# A minibinder against uroporphyrin-III C-methyltransferase

The target is uroporphyrin-III C-methyltransferase from Alphaproteobacteria.

Target sequence: MAKQFDIDIARVHDEASDTDRTRLLVDRIWPRGIPKADLGHDDWIKDIAPTTELRKWFDHDPDKWREFRNRYLQELADNTDAVDRCLAWCRAGPVTLLFAAKDRDHNQAVVLRDYLKQRLKGSKS

Starting binder sequence: NFYDLLTEEEREIAGYYSEDFLEDILVELADSNYDYDDVYEKIYWKLMENEELTDDQIQKLAEGLVRVVKYRRSQ

All structures and effects on binding described here come from computation, not from measurement.

## Helix 3 and the loop before it

The first mutant combines Y40V and E41I in the binder's helix 3, and is expected to reduce affinity. In the parent sequence, Y40 donates a hydrogen bond to the backbone of target W30 and rests against target R32. Its neighbor E41 lies against target I29, forms a salt bridge with target R55 and hydrogen-bonds to target H60. Valine and isoleucine can make none of these polar interactions, and the mutant cannot be placed reliably on the target. Either substitution, or both, may be responsible.

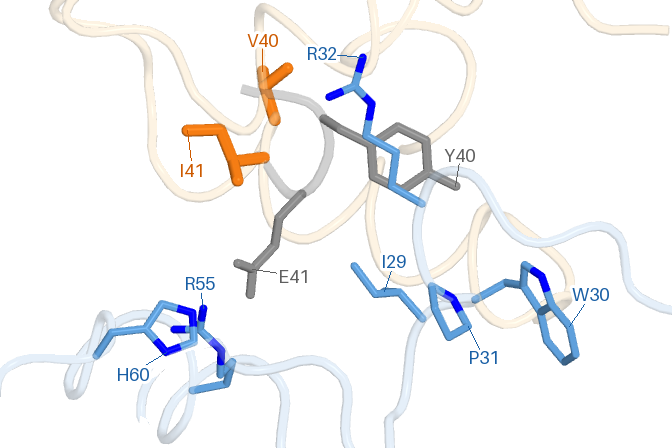
Y40V and E41I laid onto the parent's pose near target I29, W30, R32, R55 and H60, with old side chains in gray, new ones in orange and target residues in blue. Dashes in these pictures mark polar contacts in a single prediction; the discussion ignores those that don't recur across predictions.

Y40F alone is expected to leave affinity about the same. Removing the hydroxyl costs the hydrogen bond to the target's W30 backbone, but the ring still lies against target R32, and the backbone of binder Y36 gains a hydrogen bond to that arginine. The ring therefore seems to matter more than its hydroxyl, although the new bond may offset some loss. The parent sequence keeps Y40.

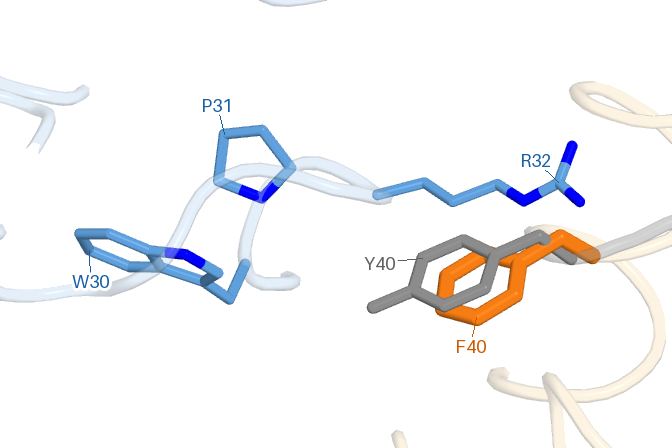
Y40F beside target W30, P31 and R32.

D35W, in the binder loop leading into helix 3, is expected to reduce affinity. D35 forms a salt bridge with target K102. Tryptophan replaces that small anion with a bulky neutral ring, and no dependable binding mode emerges. The lysine probably needs its charged partner, so the aspartate stays.

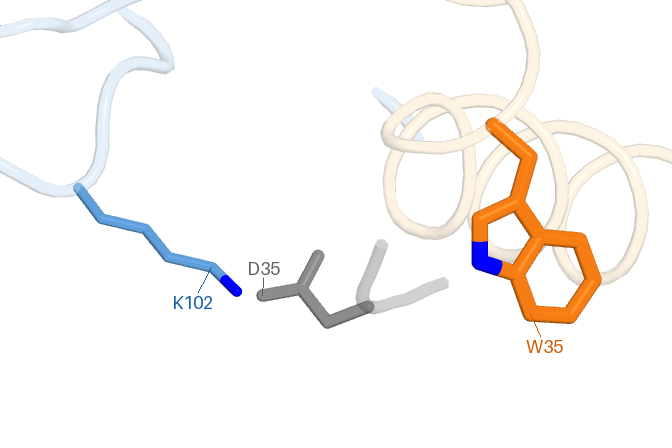
D35W laid onto the parent's pose next to target K102.

## Helix 4 and the target loop around W30

Lower affinity is expected when Q59K and K70L are introduced together in the binder's helix 4. In the parent sequence, Q59 leans on target W30, while K70 sits near the like charge of target R32. Leucine would remove that possible repulsion, but lysine at 59 brings a new positive charge toward a site already rich in basic residues. The mutant's position on the target is uncertain, and the two effects cannot be separated. Neither substitution is kept.

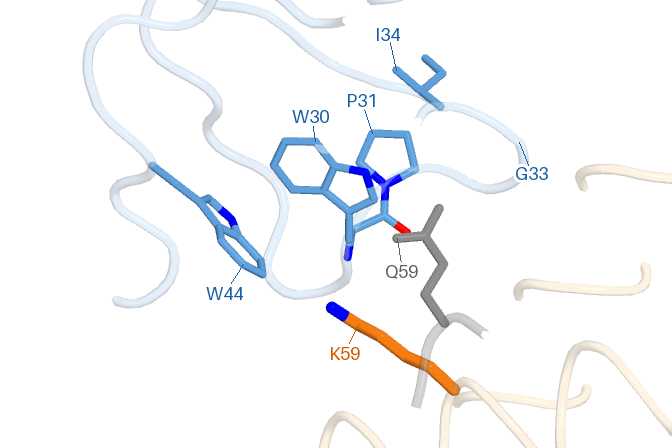
Q59K near target W30, P31, G33, I34 and W44.

## The aromatic face of helix 3

W45Y is expected to enhance affinity greatly. The binder's W45 contacts target R28, I29, T52, R55 and K56. Tyrosine gives up R28 but keeps the others, and elsewhere binder Y40 comes to rest against target P31. An aromatic ring suits this patch because it can cover both an isoleucine and the hydrocarbon stems of arginine and lysine. The smaller ring may let the helix settle more comfortably, although the contacts alone do not account for so large a gain. This mutant becomes the parent sequence.

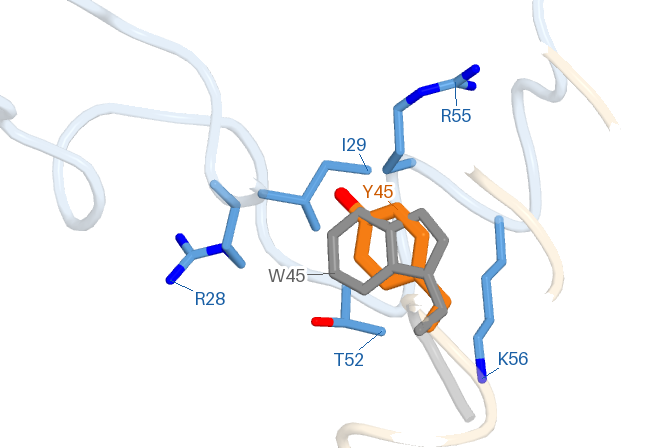
W45Y among target R28, I29, T52, R55 and K56.

For Y40D, the expectation is a sharp reduction in affinity. Binder Y40 now covers target P31 and R32 as well as bonding to the W30 backbone. Aspartate might seem a natural partner for an arginine, but it is short and has no broad face to lay on the loop, and the mutant finds no well-defined placement. Together with the tolerance of phenylalanine, this suggests that position 40 calls for an aromatic ring. Y40 is retained.

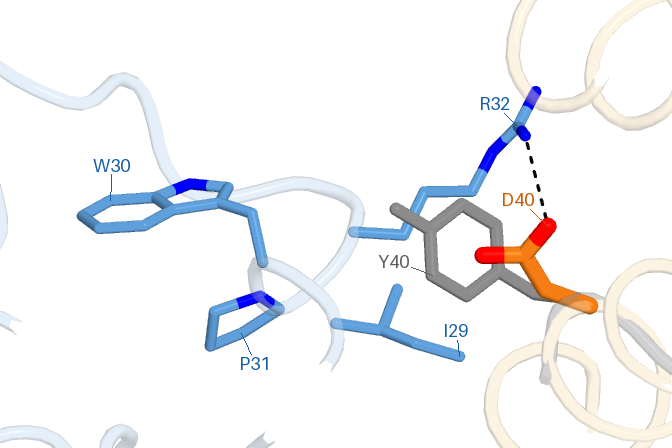
Y40D beside target I29, W30, P31 and R32.

## Helix 1 and the charged side chains

E10Q is expected to make little difference to affinity. Neither glutamate nor glutamine at this position in the binder's helix 1 makes a lasting contact with the target, so the charge appears to be unimportant for recognition. The parent sequence is unchanged.

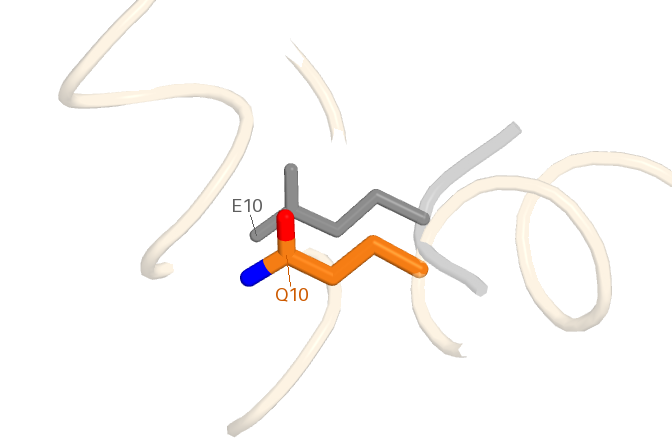
E10Q, with no target residue close enough to be drawn.

The substitution D35E is expected to reduce affinity severely. It preserves the charge with which binder D35 pairs with target K102 and adds only a methylene group, yet the complex can no longer be modelled with confidence. Since both tryptophan and glutamate fare worse than aspartate, the position appears to need a particular size as well as a negative charge. The short side chain may also help to shape the binder's own loop. D35 stays.

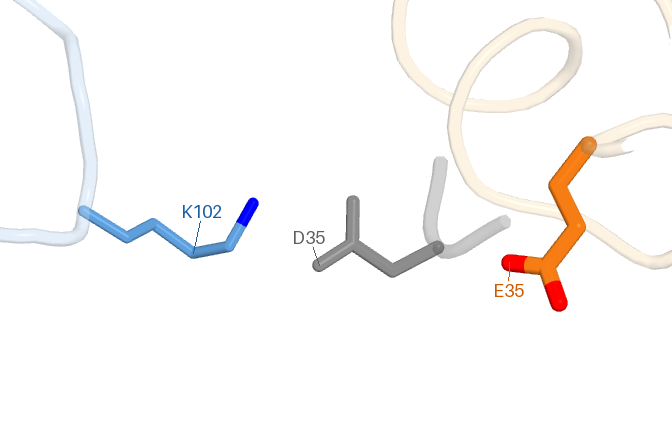
D35E laid onto the parent's pose next to target K102.

A large reduction in affinity is also expected from E63R in helix 4. Binder E63, which paired with target R32 in the starting design, hydrogen-bonds to the backbone of target G33 in the current parent sequence. Arginine makes no persistent contact in its place, and binder Y40 loses its hold on target P31. Reversing the charge so near R32 plausibly repels the loop and disturbs the packing beside it. The glutamate is kept.

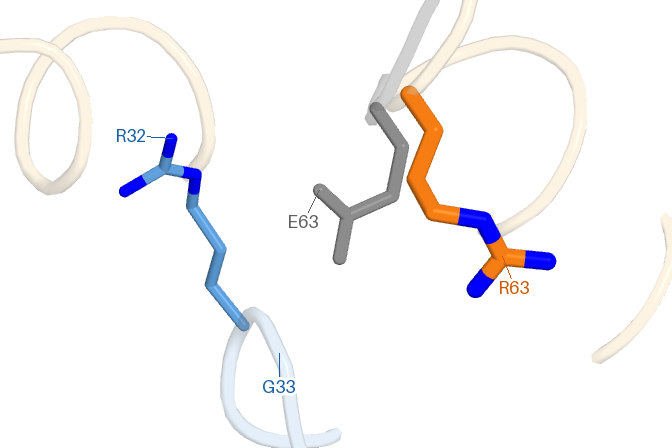
E63R near target R32 and G33.

## Helix 3 opposite target H60

D38I is expected to enhance affinity. The binder's D38 only grazes target H60, whereas isoleucine fits against it. A histidine ring offers a flat surface to a nonpolar side chain, and the gain probably comes from exchanging a strongly hydrated carboxylate for a group that can cover that surface. I38 joins Y45 in the parent sequence.

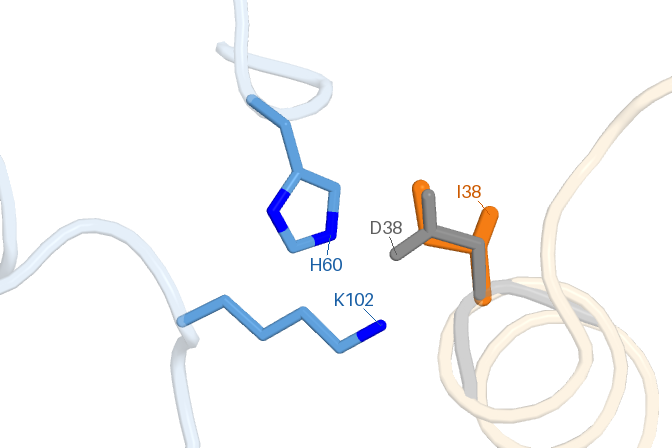
D38I near target H60 and K102.

Shortening a nearby side chain with E41D is expected to reduce affinity substantially. Binder E41 lies along target I29 and H60, forms a salt bridge with target R55 and hydrogen-bonds to H60. With aspartate, no convincing arrangement of the complex is found. Glutamate's extra length likely supplies both the packing surface and the reach to its polar partners. The isoleucine tried earlier alongside Y40V lacks the charge, and aspartate suggests that charge alone is not enough. E41 remains.

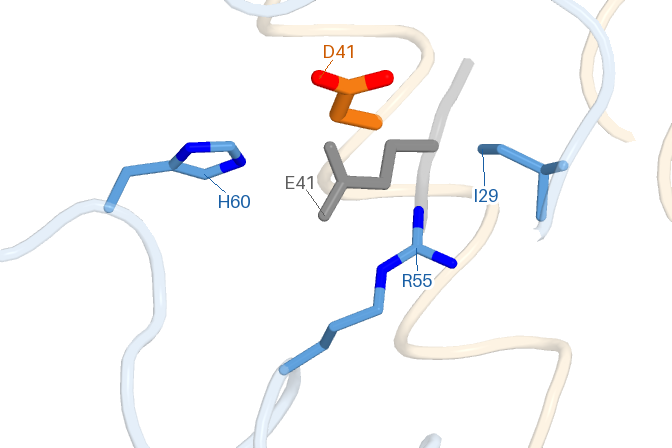
E41D among target I29, R55 and H60.

## Positions 59 and 45, with changes in helix 1

The double mutant E12K and Q59N is expected to enhance affinity. Binder position 12, in helix 1, has no stable contact with the target as either glutamate or lysine. In the parent sequence, Q59 rests on target W30 and hydrogen-bonds to the backbone of target I34, while asparagine keeps only the W30 contact. The contacts thus offer no explanation for the gain. A better fit of the shorter amide is possible, as is an indirect effect of the charge reversal, and neither substitution can be credited alone. Both pass into the parent sequence.

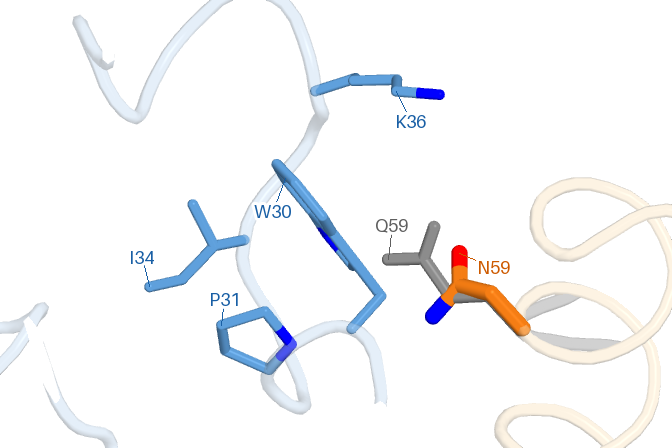
Q59N near target W30, P31, I34 and K36.

Y45V is expected to reduce affinity by a wide margin. Binder Y45 fits against target I29, T52, R55 and K56, but valine merely brushes I29, T52 and K56 and no longer reaches R55. Smaller is therefore not simply better here. Of the three residues tried, tyrosine seems best matched to the patch, with tryptophan perhaps too bulky and valine too short. Y45 is retained.

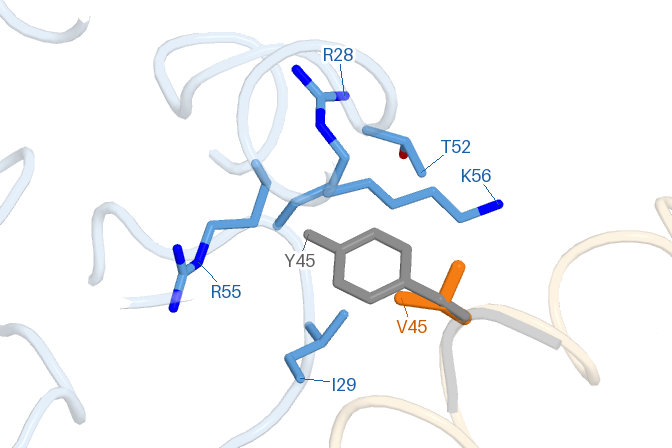
Y45V among target R28, I29, T52, R55 and K56.

Y16K together with N59Q is expected to reduce affinity markedly. Binder position 16, in helix 1, makes no sustained target contact before or after. Glutamine at 59 still rests on target W30 and regains the hydrogen bond to the target's I34 backbone, so the loss is not evident from the contacts. Removing Y16 might disturb the binder's own fold, or asparagine might really suit position 59 better. The pair cannot distinguish these possibilities, but it does show that an added hydrogen bond is no guarantee of a better design. The parent sequence keeps Y16 and N59.

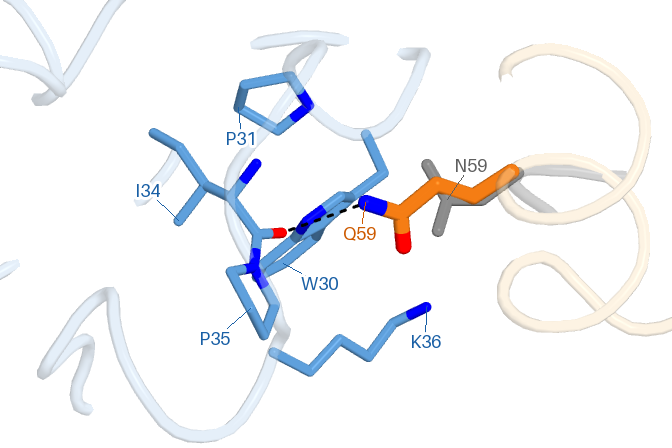
N59Q near target W30, P31, I34, P35 and K36.

## Packing along helix 3

With I38V, affinity is expected to fall. Binder I38 sits against target H60, and valine, one carbon smaller, hardly reaches it. A salt bridge between binder D56 and target K36 also disappears, which may reflect a small shift of the whole binder. As aspartate also makes only glancing contact, the position seems to reward a nonpolar side chain long enough to meet the histidine. I38 stays.

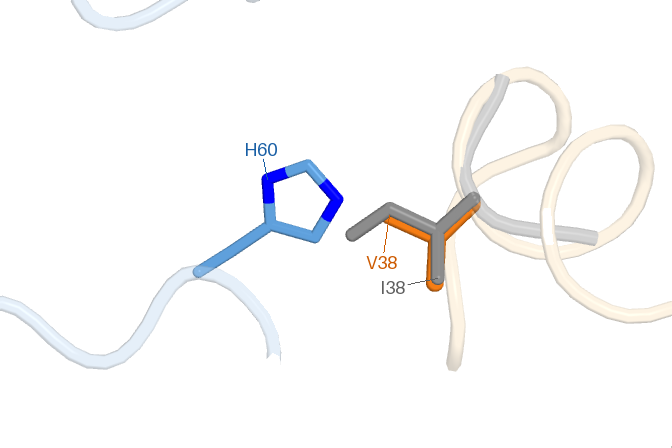
I38V beside target H60.

Y44V is expected to cause a large drop in affinity. Binder Y44 spans target I29 and W30, whereas valine contacts only I29. The effect spreads to other binder residues: Y40 loses its packing with target P31, E41 with target I29, and D55 with target W44. The tyrosine ring probably helps to seat both helices against the target, and it is kept.

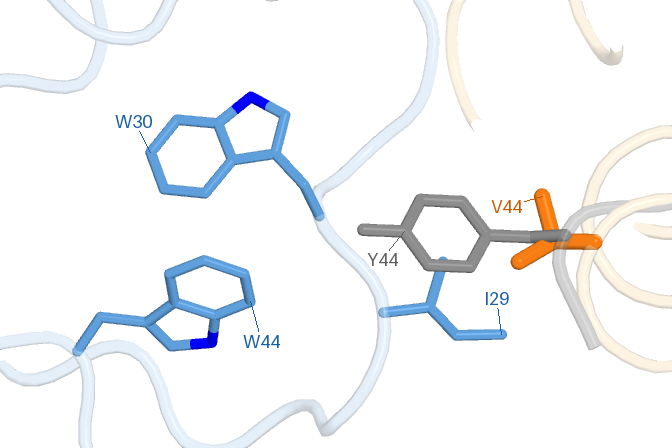
Y44V near target I29, W30 and W44.

## What the target asks of a binder

The best design carries E12K, D38I, W45Y and Q59N. It is expected to bind far more strongly than the starting design, and its interface is modelled with confidence.

Final binder sequence: NFYDLLTEEERKIAGYYSEDFLEDILVELADSNYDYDIVYEKIYYKLMENEELTDDQINKLAEGLVRVVKYRRSQ

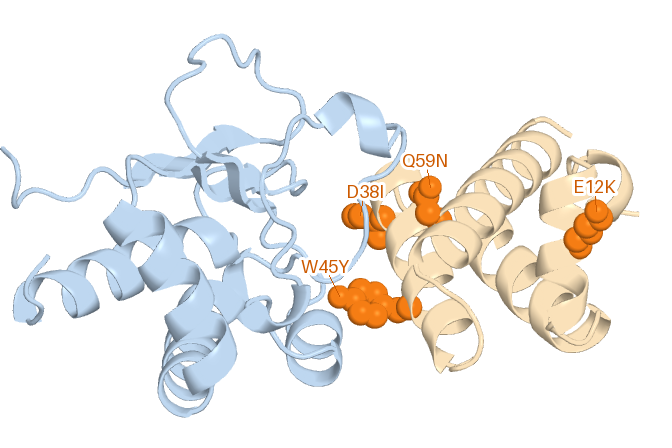
The final complex, with the target in pale blue, the binder in pale orange and the side chains that differ from the start as orange spheres.

The predictions favor an interface carried mainly by the binder's helix 3, with aromatic rings at 40, 44 and 45. Position 40 covers target P31 and R32 and accepts tyrosine or phenylalanine. Tyrosine at 44 spans target I29 and W30, and at 45 it suits the patch formed by target I29, T52, R55 and K56 better than tryptophan or valine. Isoleucine is preferred at 38, against target H60.

Around this core, the predictions favor acidic residues of the proper length: aspartate at 35 for target K102, glutamate at 41 for target R55 and H60, and glutamate at 63 for the target's G33 backbone. Further salt bridges, not tested directly, join binder D37 to target R32 and K102, binder K42 to target D59, binder D55 to target K46, and binder D56 to target K36. Asparagine at 59 rests on target W30, though its advantage is seen only in double mutants.

The changes to avoid, on these predictions, are replacing the aromatic rings with small side chains, shortening I38, placing a positive charge at 63, and treating aspartate and glutamate as interchangeable at 35 or 41.